# Designing a minibinder against ferrous iron transport protein A

The target is ferrous iron transport protein A from Actinomycetes.

Target sequence: MTHPVDLIRAVPLGTRMTVRRRIPGGFSDALGELIARSDDDCTVETRRGPVTIPLSEVSAAKQVPPPPPRRAPRRPPA

Starting binder sequence: MNGGYSIRQFRKLLQSVVADVEADPKAVTPEALDLLIEMAQGRPEIVRMFREAKKMSKKEAAKTQRAALDLFLKEEAQQ

Structure prediction before any mutation:
């Protein structure tokens, strides 16, 4: 079984991921692009800004598809 | 309507999400549901089911998410 930290270390930077961290009482997910990593943590660019997660707290990681394109060229309906 | 996902990657991800929720209902997080809503664009009834799950207890949300995922996977396989 591949550990989730192994996936985080293996994918190219820019890969879209969910990274699940264990917190008291449950989990917290960061959804977005993996923009940085170190030996001890990783950073995911979410819609609310970058989130840095200690790798020791990671309980799961999945590679996810990019968000659907806005349909290029996209404009608001009307 | 091919919304930028390969069909195989899409199905594999959805099946992985189903397995997580079956193992632990606490795995139904708002971010996980937001991903599923994004993936279900174009299917308003399924999107509604995921949105309703965000308002439920974790145990009930897991049941609703599973039902919506099963329906979504069935519809994807028929395309």
């Amino acid at each position: 079984m591949t550990h989730p930290v192994d996936l985080i270390r293996a994918v190219p930077l820019g890969t879209r991921m969910t990274v699940r961290r264990r917190i008291p009482g449950g989990f917290s997910d960061a959804l977005g692009e993996l923009i940085a990593r170190s030996d001890d943590d990783c950073t995911v660019e979410t819609r609310r800004g970058p989130v840095t997660i200690p790798l020791s707290e990671v309980s799961a990681a999945k590679q996810v598809p990019p968000p659907p394109p806005r349909r290029a060229p996209r404009r608001p309906p009307a | 309507m091919n919304g930028g996902y390969s069909i195989r990657q899409f199905r594999k991800l959805l099946q992985s999400v189903v397995a997580d929720v079956e193992a632990d209902p606490k795995a139904v997080t708002p971010e996980a549901l937001d991903l599923l809503i994004e993936m279900a664009q174009g299917r308003p009834e399924i999107v509604r089911m995921f949105r309703e799950a965000k308002k439920m207890s974790k145990k009930e949300a897991a049941k609703t998410q599973r039902a919506a995922l099963d329906l979504f996977l069935k519809e994807e396989a028929q395309q």

All structures and binding effects here are computed estimates that await testing at the bench.

## Round 1: Ala27Asp and Glu31Lys

Is there any predicted binding penalty from making Ala27Asp and Glu31Lys in the starting binder, our first template? Yes, a large one, so the template stays.

In the template, the Ala27 backbone hydrogen-bonds to target Arg20, while Glu31 rests against target Asp29 and forms a salt bridge with target Arg48. Lysine may repel that arginine, although the two substitutions cannot be judged separately.

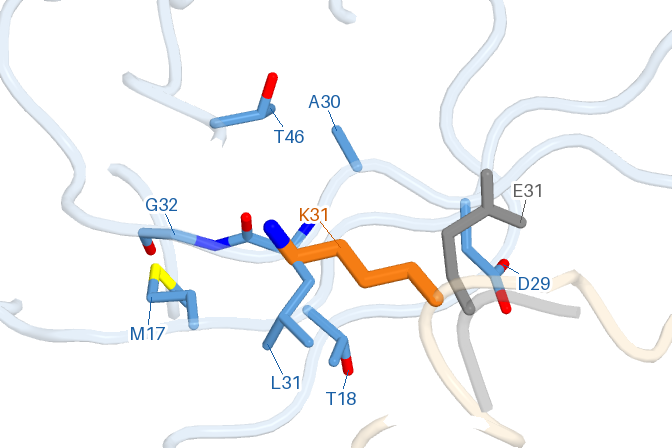
Glu31Lys overlaid on the template's pose near target Asp29 and Leu31, with the old side chain gray, the new one orange and target residues blue. These views use one predicted model apiece and draw its polar contacts as dashes; only those that persist from model to model count as bonds in the text.

## Round 2: Leu13Met

Would you expect the Leu13Met variant to bind less or more avidly than the template? Far less avidly, by prediction.

Leu13, on the binder's first helix, lies against target Val64 and Pro65. Methionine is also hydrophobic, yet the variant cannot be placed reliably on the target. Its longer, more flexible chain may fit this patch poorly.

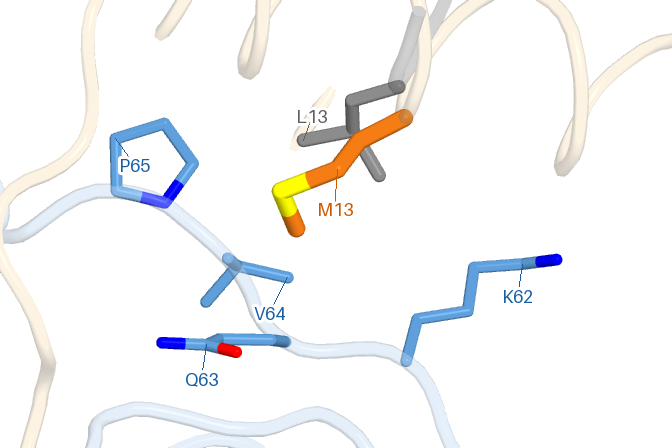
Leu13Met overlaid on the template's pose beside target Val64 and Pro65.

## Round 3: Val17Gln and Asp20Tyr

Is the variant with Val17Gln and Asp20Tyr an improvement on the template? No, predicted binding takes a long step backward.

On the binder's first helix, Val17 grazes target Lys62 and Asp20 forms a salt bridge with it. Tyrosine lacks the charge for that pairing, a plausible cost, though the glutamine may contribute too.

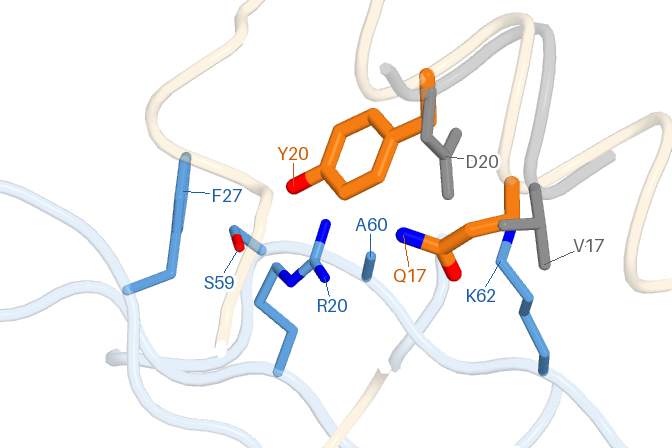
Val17Gln and Asp20Tyr overlaid on the template's pose near target Arg20, Phe27 and Lys62.

## Round 4: Asp24Phe and Glu31Lys

Which better describes the variant with Asp24Phe and Glu31Lys: a stronger binder than the template, or a weaker one? A much weaker one, as modelled.

The binder's loop residue Asp24 only brushes target Phe27. Phenylalanine could in principle stack there, but no dependable complex emerges. The accompanying charge reversal opposite target Arg48 leaves the ring's own effect unknown.

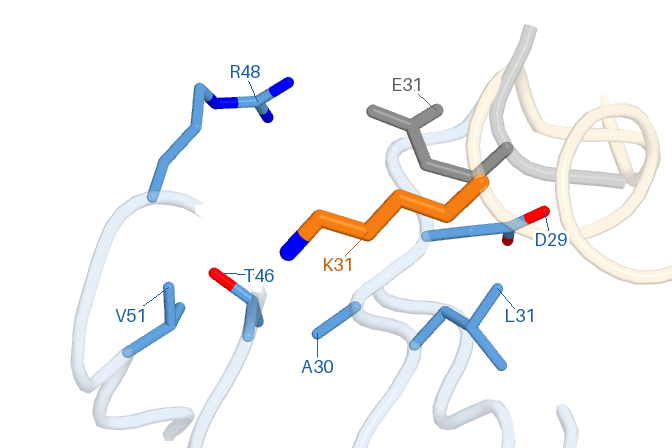
Glu31Lys overlaid on the template's pose near target Asp29, Leu31 and Arg48.

## Round 5: Thr29Asp

Does Thr29Asp carry any binding penalty? Yes, a severe one is predicted.

From a binder loop, Thr29 sits against target Asp29 and hydrogen-bonds to it. The substitution trades a hydroxyl donor for a carboxylate, probably setting two negative charges against each other.

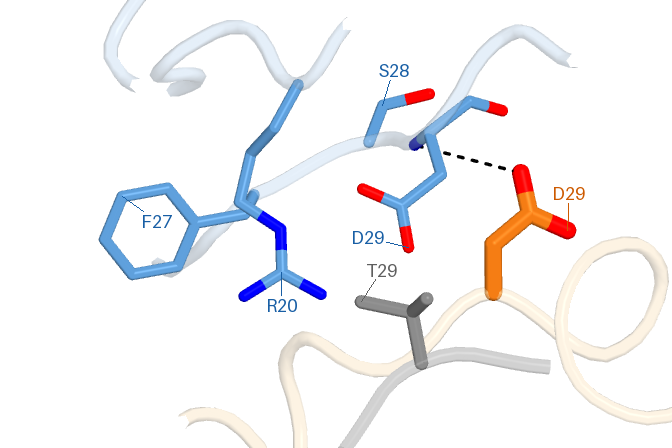
The binder's Thr29Asp with target Arg20, Phe27 and Asp29.

## Round 6: Leu13Gly

Can you tell me whether the Leu13Gly variant binds less or more avidly than the template? Less avidly, the prediction says.

Glycine has no side chain to cover target Val64 and Pro65, and it can loosen a helix. The setback is milder than with methionine, suggesting that fit matters beyond hydrophobicity, but neither variant gives a complex reliable enough to show why.

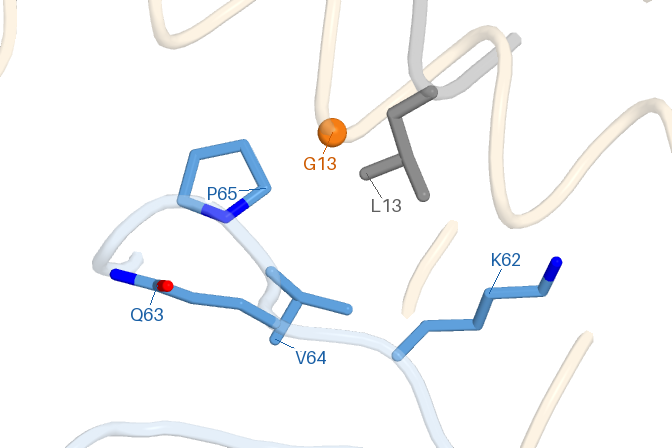
Leu13Gly beside target Lys62, Val64 and Pro65.

## Round 7: Ala27Lys

Does Ala27Lys improve on the template? No, computed binding is far worse.

The binder's Ala27 meets target Arg20 through its backbone. Where lysine would settle is uncertain, but a long, positive side chain could crowd this loop or repel the arginine.

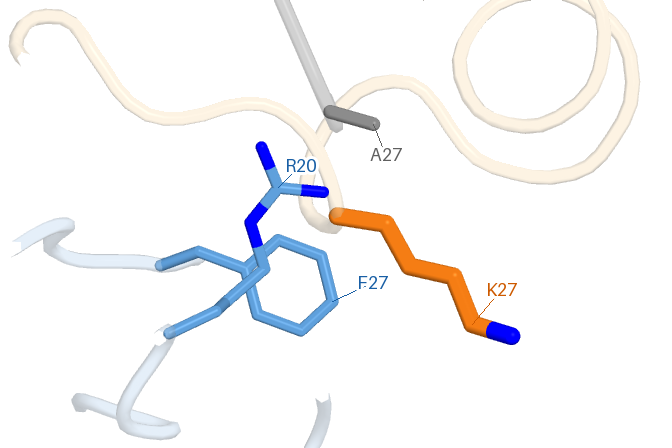
Ala27Lys overlaid on the template's pose beside target Arg20 and Phe27.

## Round 8: Ile7Ala

Is the Ile7Ala variant a stronger binder than the template, or a weaker one? A stronger one in the prediction, and it becomes the new template.

Neither residue at this first-helix position touches the target steadily. Elsewhere, binder Tyr5 gains a hydrogen bond to target Arg16 and binder Gln9 meets target Pro65, while binder Leu13 leaves target Val64. The benefit seems indirect, perhaps reflecting how the helix settles.

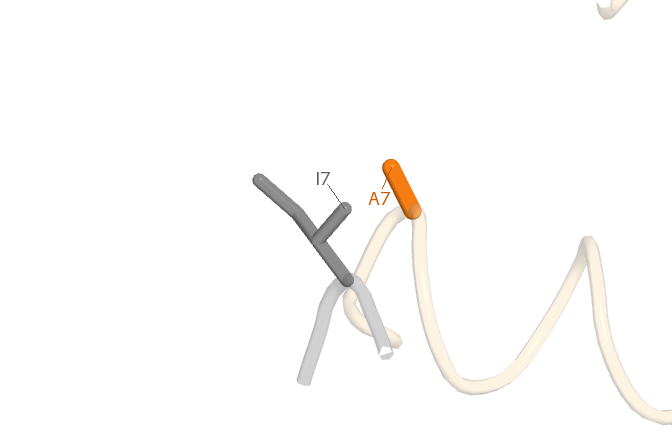
Ile7Ala with the old binder overlaid on the new pose and no target residue close enough to draw.

## Round 9: Asp20Glu and Glu31Phe

Any binding penalty from Asp20Glu with Glu31Phe? Yes, a heavy computed penalty, so the Ile7Ala template remains.

Binder Asp20 now pairs with both Arg20 and Lys62 of the target, and glutamate keeps the charge but lengthens its reach. Phenylalanine cannot replace Glu31's salt bridge to target Arg48. Either change could be responsible.

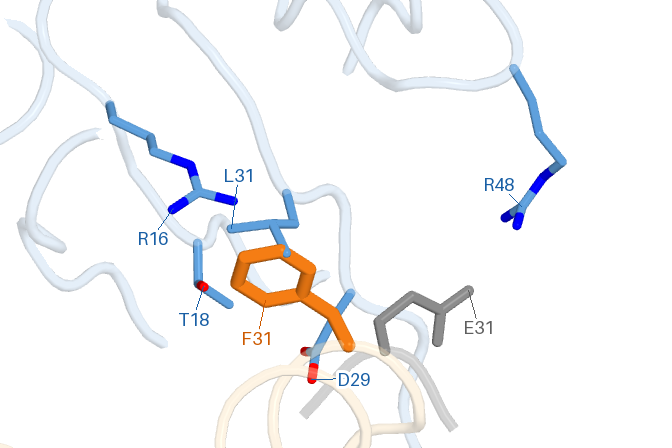
Glu31Phe overlaid on the template's pose near target Asp29, Leu31 and Arg48.

## Round 10: Gly4Glu and Glu31Asp

Would you say the variant with Gly4Glu and Glu31Asp binds less or more avidly than the template? Much less avidly, as computed.

Binder Gly4 skims target Pro68, and glutamate adds bulk and charge at that loop position. Aspartate shortens the binder's reach toward target Asp29 and Arg48. This round alone cannot divide the loss between them.

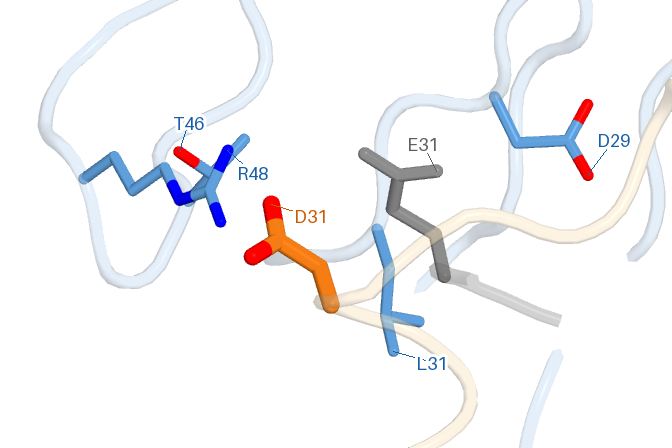
Glu31Asp with target Asp29, Leu31, Thr46 and Arg48.

## Round 11: Tyr5Thr and Met39Trp

Are Tyr5Thr and Met39Trp together an improvement over the template? No, they set predicted binding far back.

Binder Tyr5 lies along target Pro65, Pro66 and Pro68, hydrogen-bonding to target Arg16 and the Pro66 backbone. Binder Met39 also touches Pro65. Aromatic rings suit proline surfaces, so threonine may cover too little, while tryptophan may crowd the same stretch.

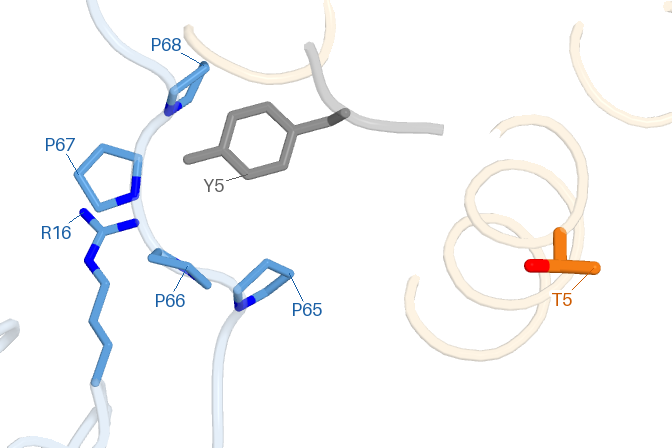
Tyr5Thr overlaid on the template's pose beside target Arg16 and Pro65 through Pro68.

## Round 12: Glu38Gln

Which does Glu38Gln give us, a stronger binder than the template or a weaker one? A far weaker one, by prediction.

Glu38, on the binder's second helix, forms a salt bridge with target Arg16. Glutamine is nearly the same size but neutral, which points to charge as the important property here.

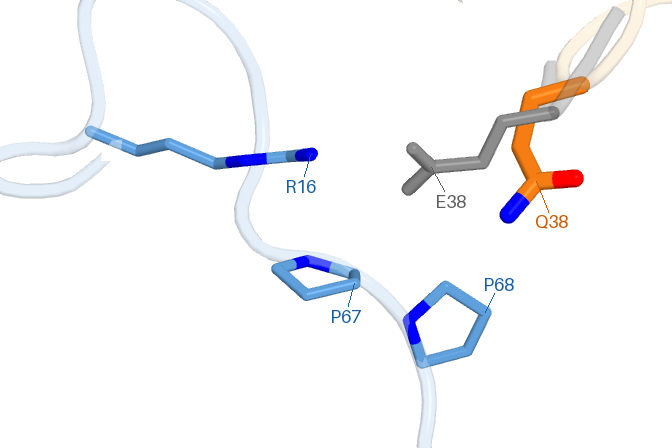
Glu38Gln overlaid on the template's pose near target Arg16, Pro67 and Pro68.

## Round 13: Glu31Asp

Is there a binding penalty from Glu31Asp alone? Yes, the modelled penalty is large.

The charge survives, but the side chain loses a methylene group. Binder Glu31 may need its full length to lie against target Asp29 and reach target Arg48. A large loss, as in round 10, thus occurs even without Gly4Glu.

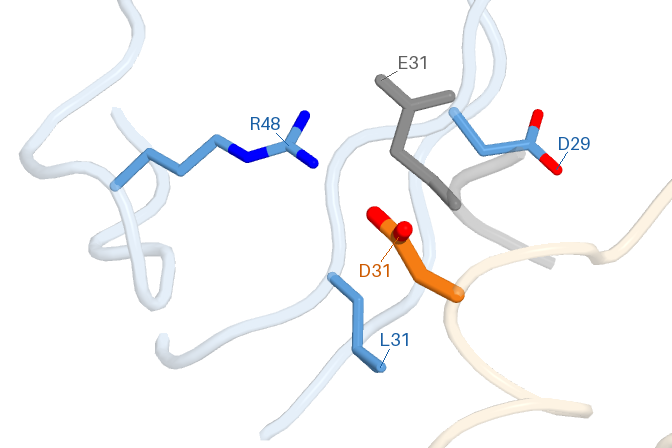
Glu31Asp beside target Asp29, Leu31 and Arg48.

## Round 14: Ser16Glu

May I ask whether the Ser16Glu variant binds less or more avidly than the template? Less avidly, according to the prediction.

Ser16, on the binder's first helix, hydrogen-bonds to target Lys62. Glutamate merely leans against that lysine without forming a salt bridge. Binder Leu13 and Ala27 gain contact with target Lys62 and Phe27, respectively, but this apparently fails to offset the lost hydrogen bond.

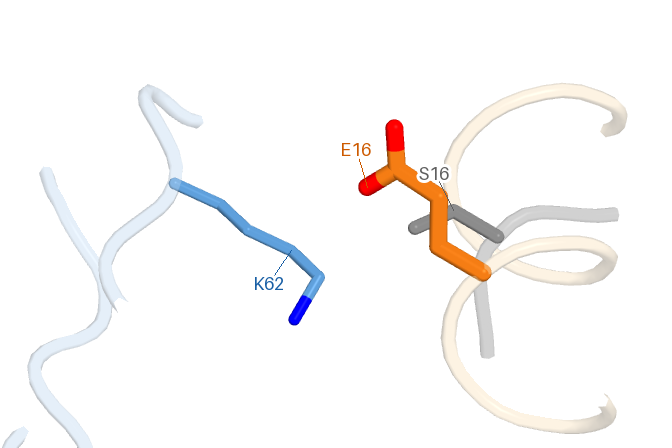
Ser16Glu beside target Lys62.

## Round 15: Tyr5Arg and Glu31Lys

Does the variant with Tyr5Arg and Glu31Lys improve on the template? No, its predicted binding falls sharply.

The binder loses both its ring against the target's prolines and its acid opposite target Arg48. The new positive charges could also repel target Arg16 and Arg48, though no trustworthy complex is available to confirm either effect.

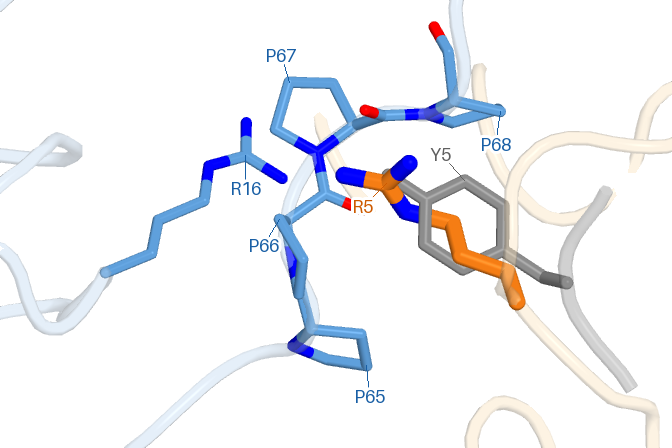
Tyr5Arg overlaid on the template's pose near target Arg16 and Pro65 through Pro68.

## Round 16: Met1Ser and Ala32Leu

Which describes the variant with Met1Ser and Ala32Leu: stronger than the template, or weaker? Stronger, as modelled, and both substitutions join Ile7Ala in the template.

Binder position 1 makes no lasting target contact either way, and Leu32, like the alanine before it, only grazes target Arg20 and Asp29. Elsewhere, binder Leu13 gains contact with target Lys62 and Val64, and binder Val17 with Lys62. Meanwhile the binder loses Tyr5's hydrogen bond to target Arg16, Gln9's contact with target Pro65 and Asp20's salt bridge to target Arg20. These mixed changes do not clearly explain the gain, and neither substitution can claim it alone.

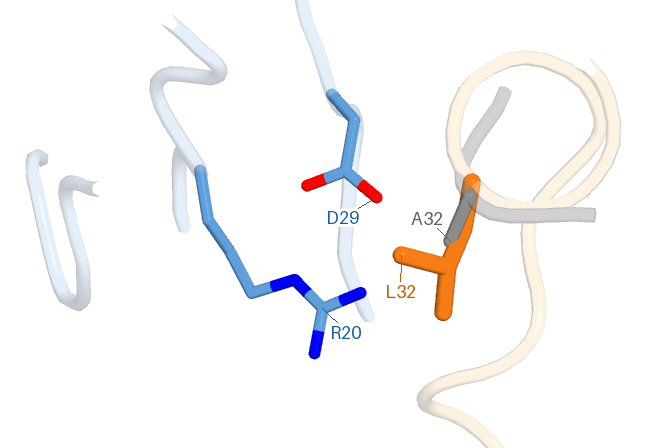
Ala32Leu near target Arg20 and Asp29.

## Round 17: Ala27Gly and Glu38Asp

Any binding penalty from Ala27Gly with Glu38Asp? None; the prediction is a bonus, and both enter the template.

Binder Asp38 keeps the salt bridge to target Arg16 and the contact with target Pro68, while releasing Pro67. Binder Gly27 gives up the backbone hydrogen bond to target Arg20. Nearby, binder Leu32 settles against target Asp29 and binder Thr29 leaves target Phe27. A more flexible loop may help the second helix seat itself, but this pair does not isolate the glycine.

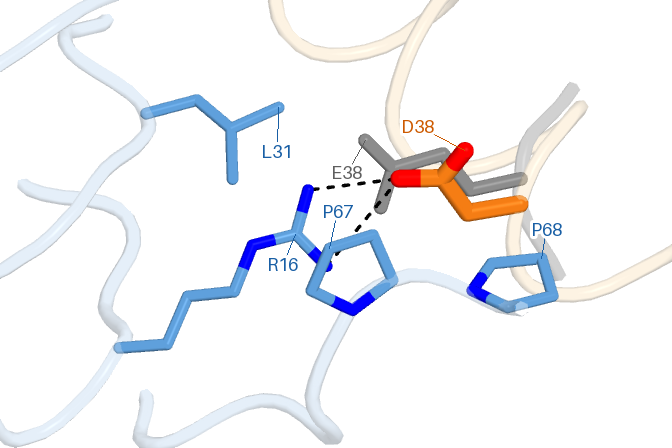
Glu38Asp with target Arg16, Leu31, Pro67 and Pro68.

## Round 18: Gly27Ala

Do you expect the Gly27Ala variant to bind less or more avidly than the template? Less avidly, as computed, so glycine stays.

Alanine restores the backbone hydrogen bond to target Arg20 and touches target Phe27, but binder Leu32 loses its hold on target Asp29. Since binder Asp38 is unchanged, glycine itself helps in this setting. Loop freedom may be worth more than alanine's direct contacts.

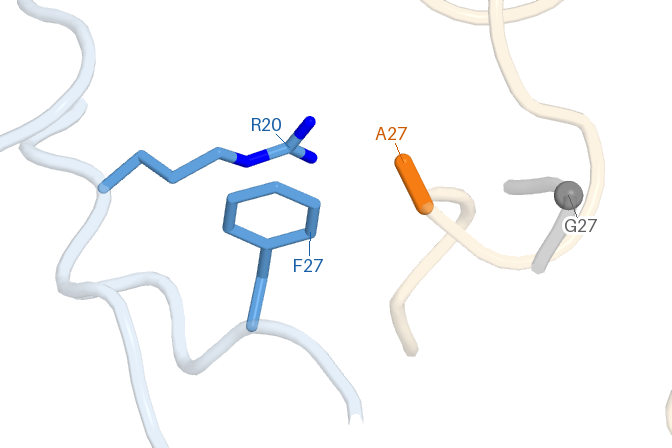
Gly27Ala near target Arg20 and Phe27, with the old binder overlaid on the new pose.

## The design with Met1Ser, Ile7Ala, Ala27Gly, Ala32Leu and Glu38Asp

The template from round 17 is the best overall, with a confidently modelled interface and far better predicted binding than the starting design.

Final binder sequence: SNGGYSARQFRKLLQSVVADVEADPKGVTPELLDLLIDMAQGRPEIVRMFREAKKMSKKEAAKTQRAALDLFLKEEAQQ

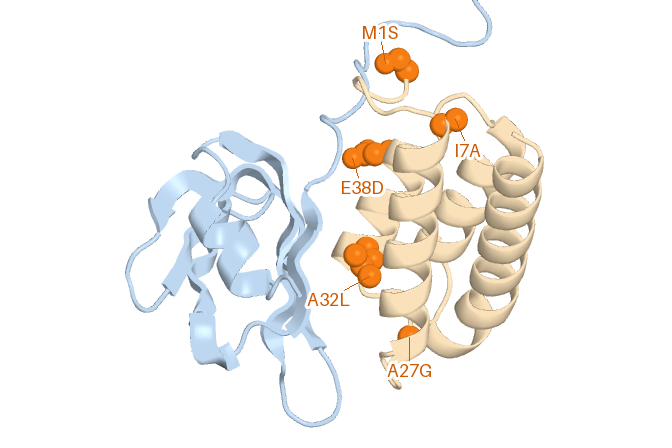
The final complex, with the target pale blue, the binder pale orange and side chains that differ from the start as orange spheres.

So what does this target want from a binder? Along target Val64 and Pro65, the predictions favor well-fitted nonpolar surfaces: leucine at binder position 13 and probably tyrosine at 5, although the latter is only ever replaced alongside another substitution. Around target Lys62, they favor a small hydrogen-bonding serine at binder position 16 and, with the same caution, aspartate at 20.

On the binder's second helix, they favor an acid at 38 facing target Arg16, and glutamate at 31. Length may matter as much as charge for Glu31, which in the final complex lies against target Asp29 and Leu31 without its earlier salt bridge. Binder Asp34 pairs with target Arg47 and binder Leu35 covers target Val64, though neither is varied.

In the binder's connecting loop, the predictions favor threonine at 29, facing target Asp29, and glycine at 27. Away from the interface, they prefer alanine to isoleucine at binder position 7. They count against placing positive charges near the target's arginines, putting an acid at binder position 16 or 29, neutralizing position 38, and assuming that a conservative substitution such as Leu13Met or Glu31Asp is harmless.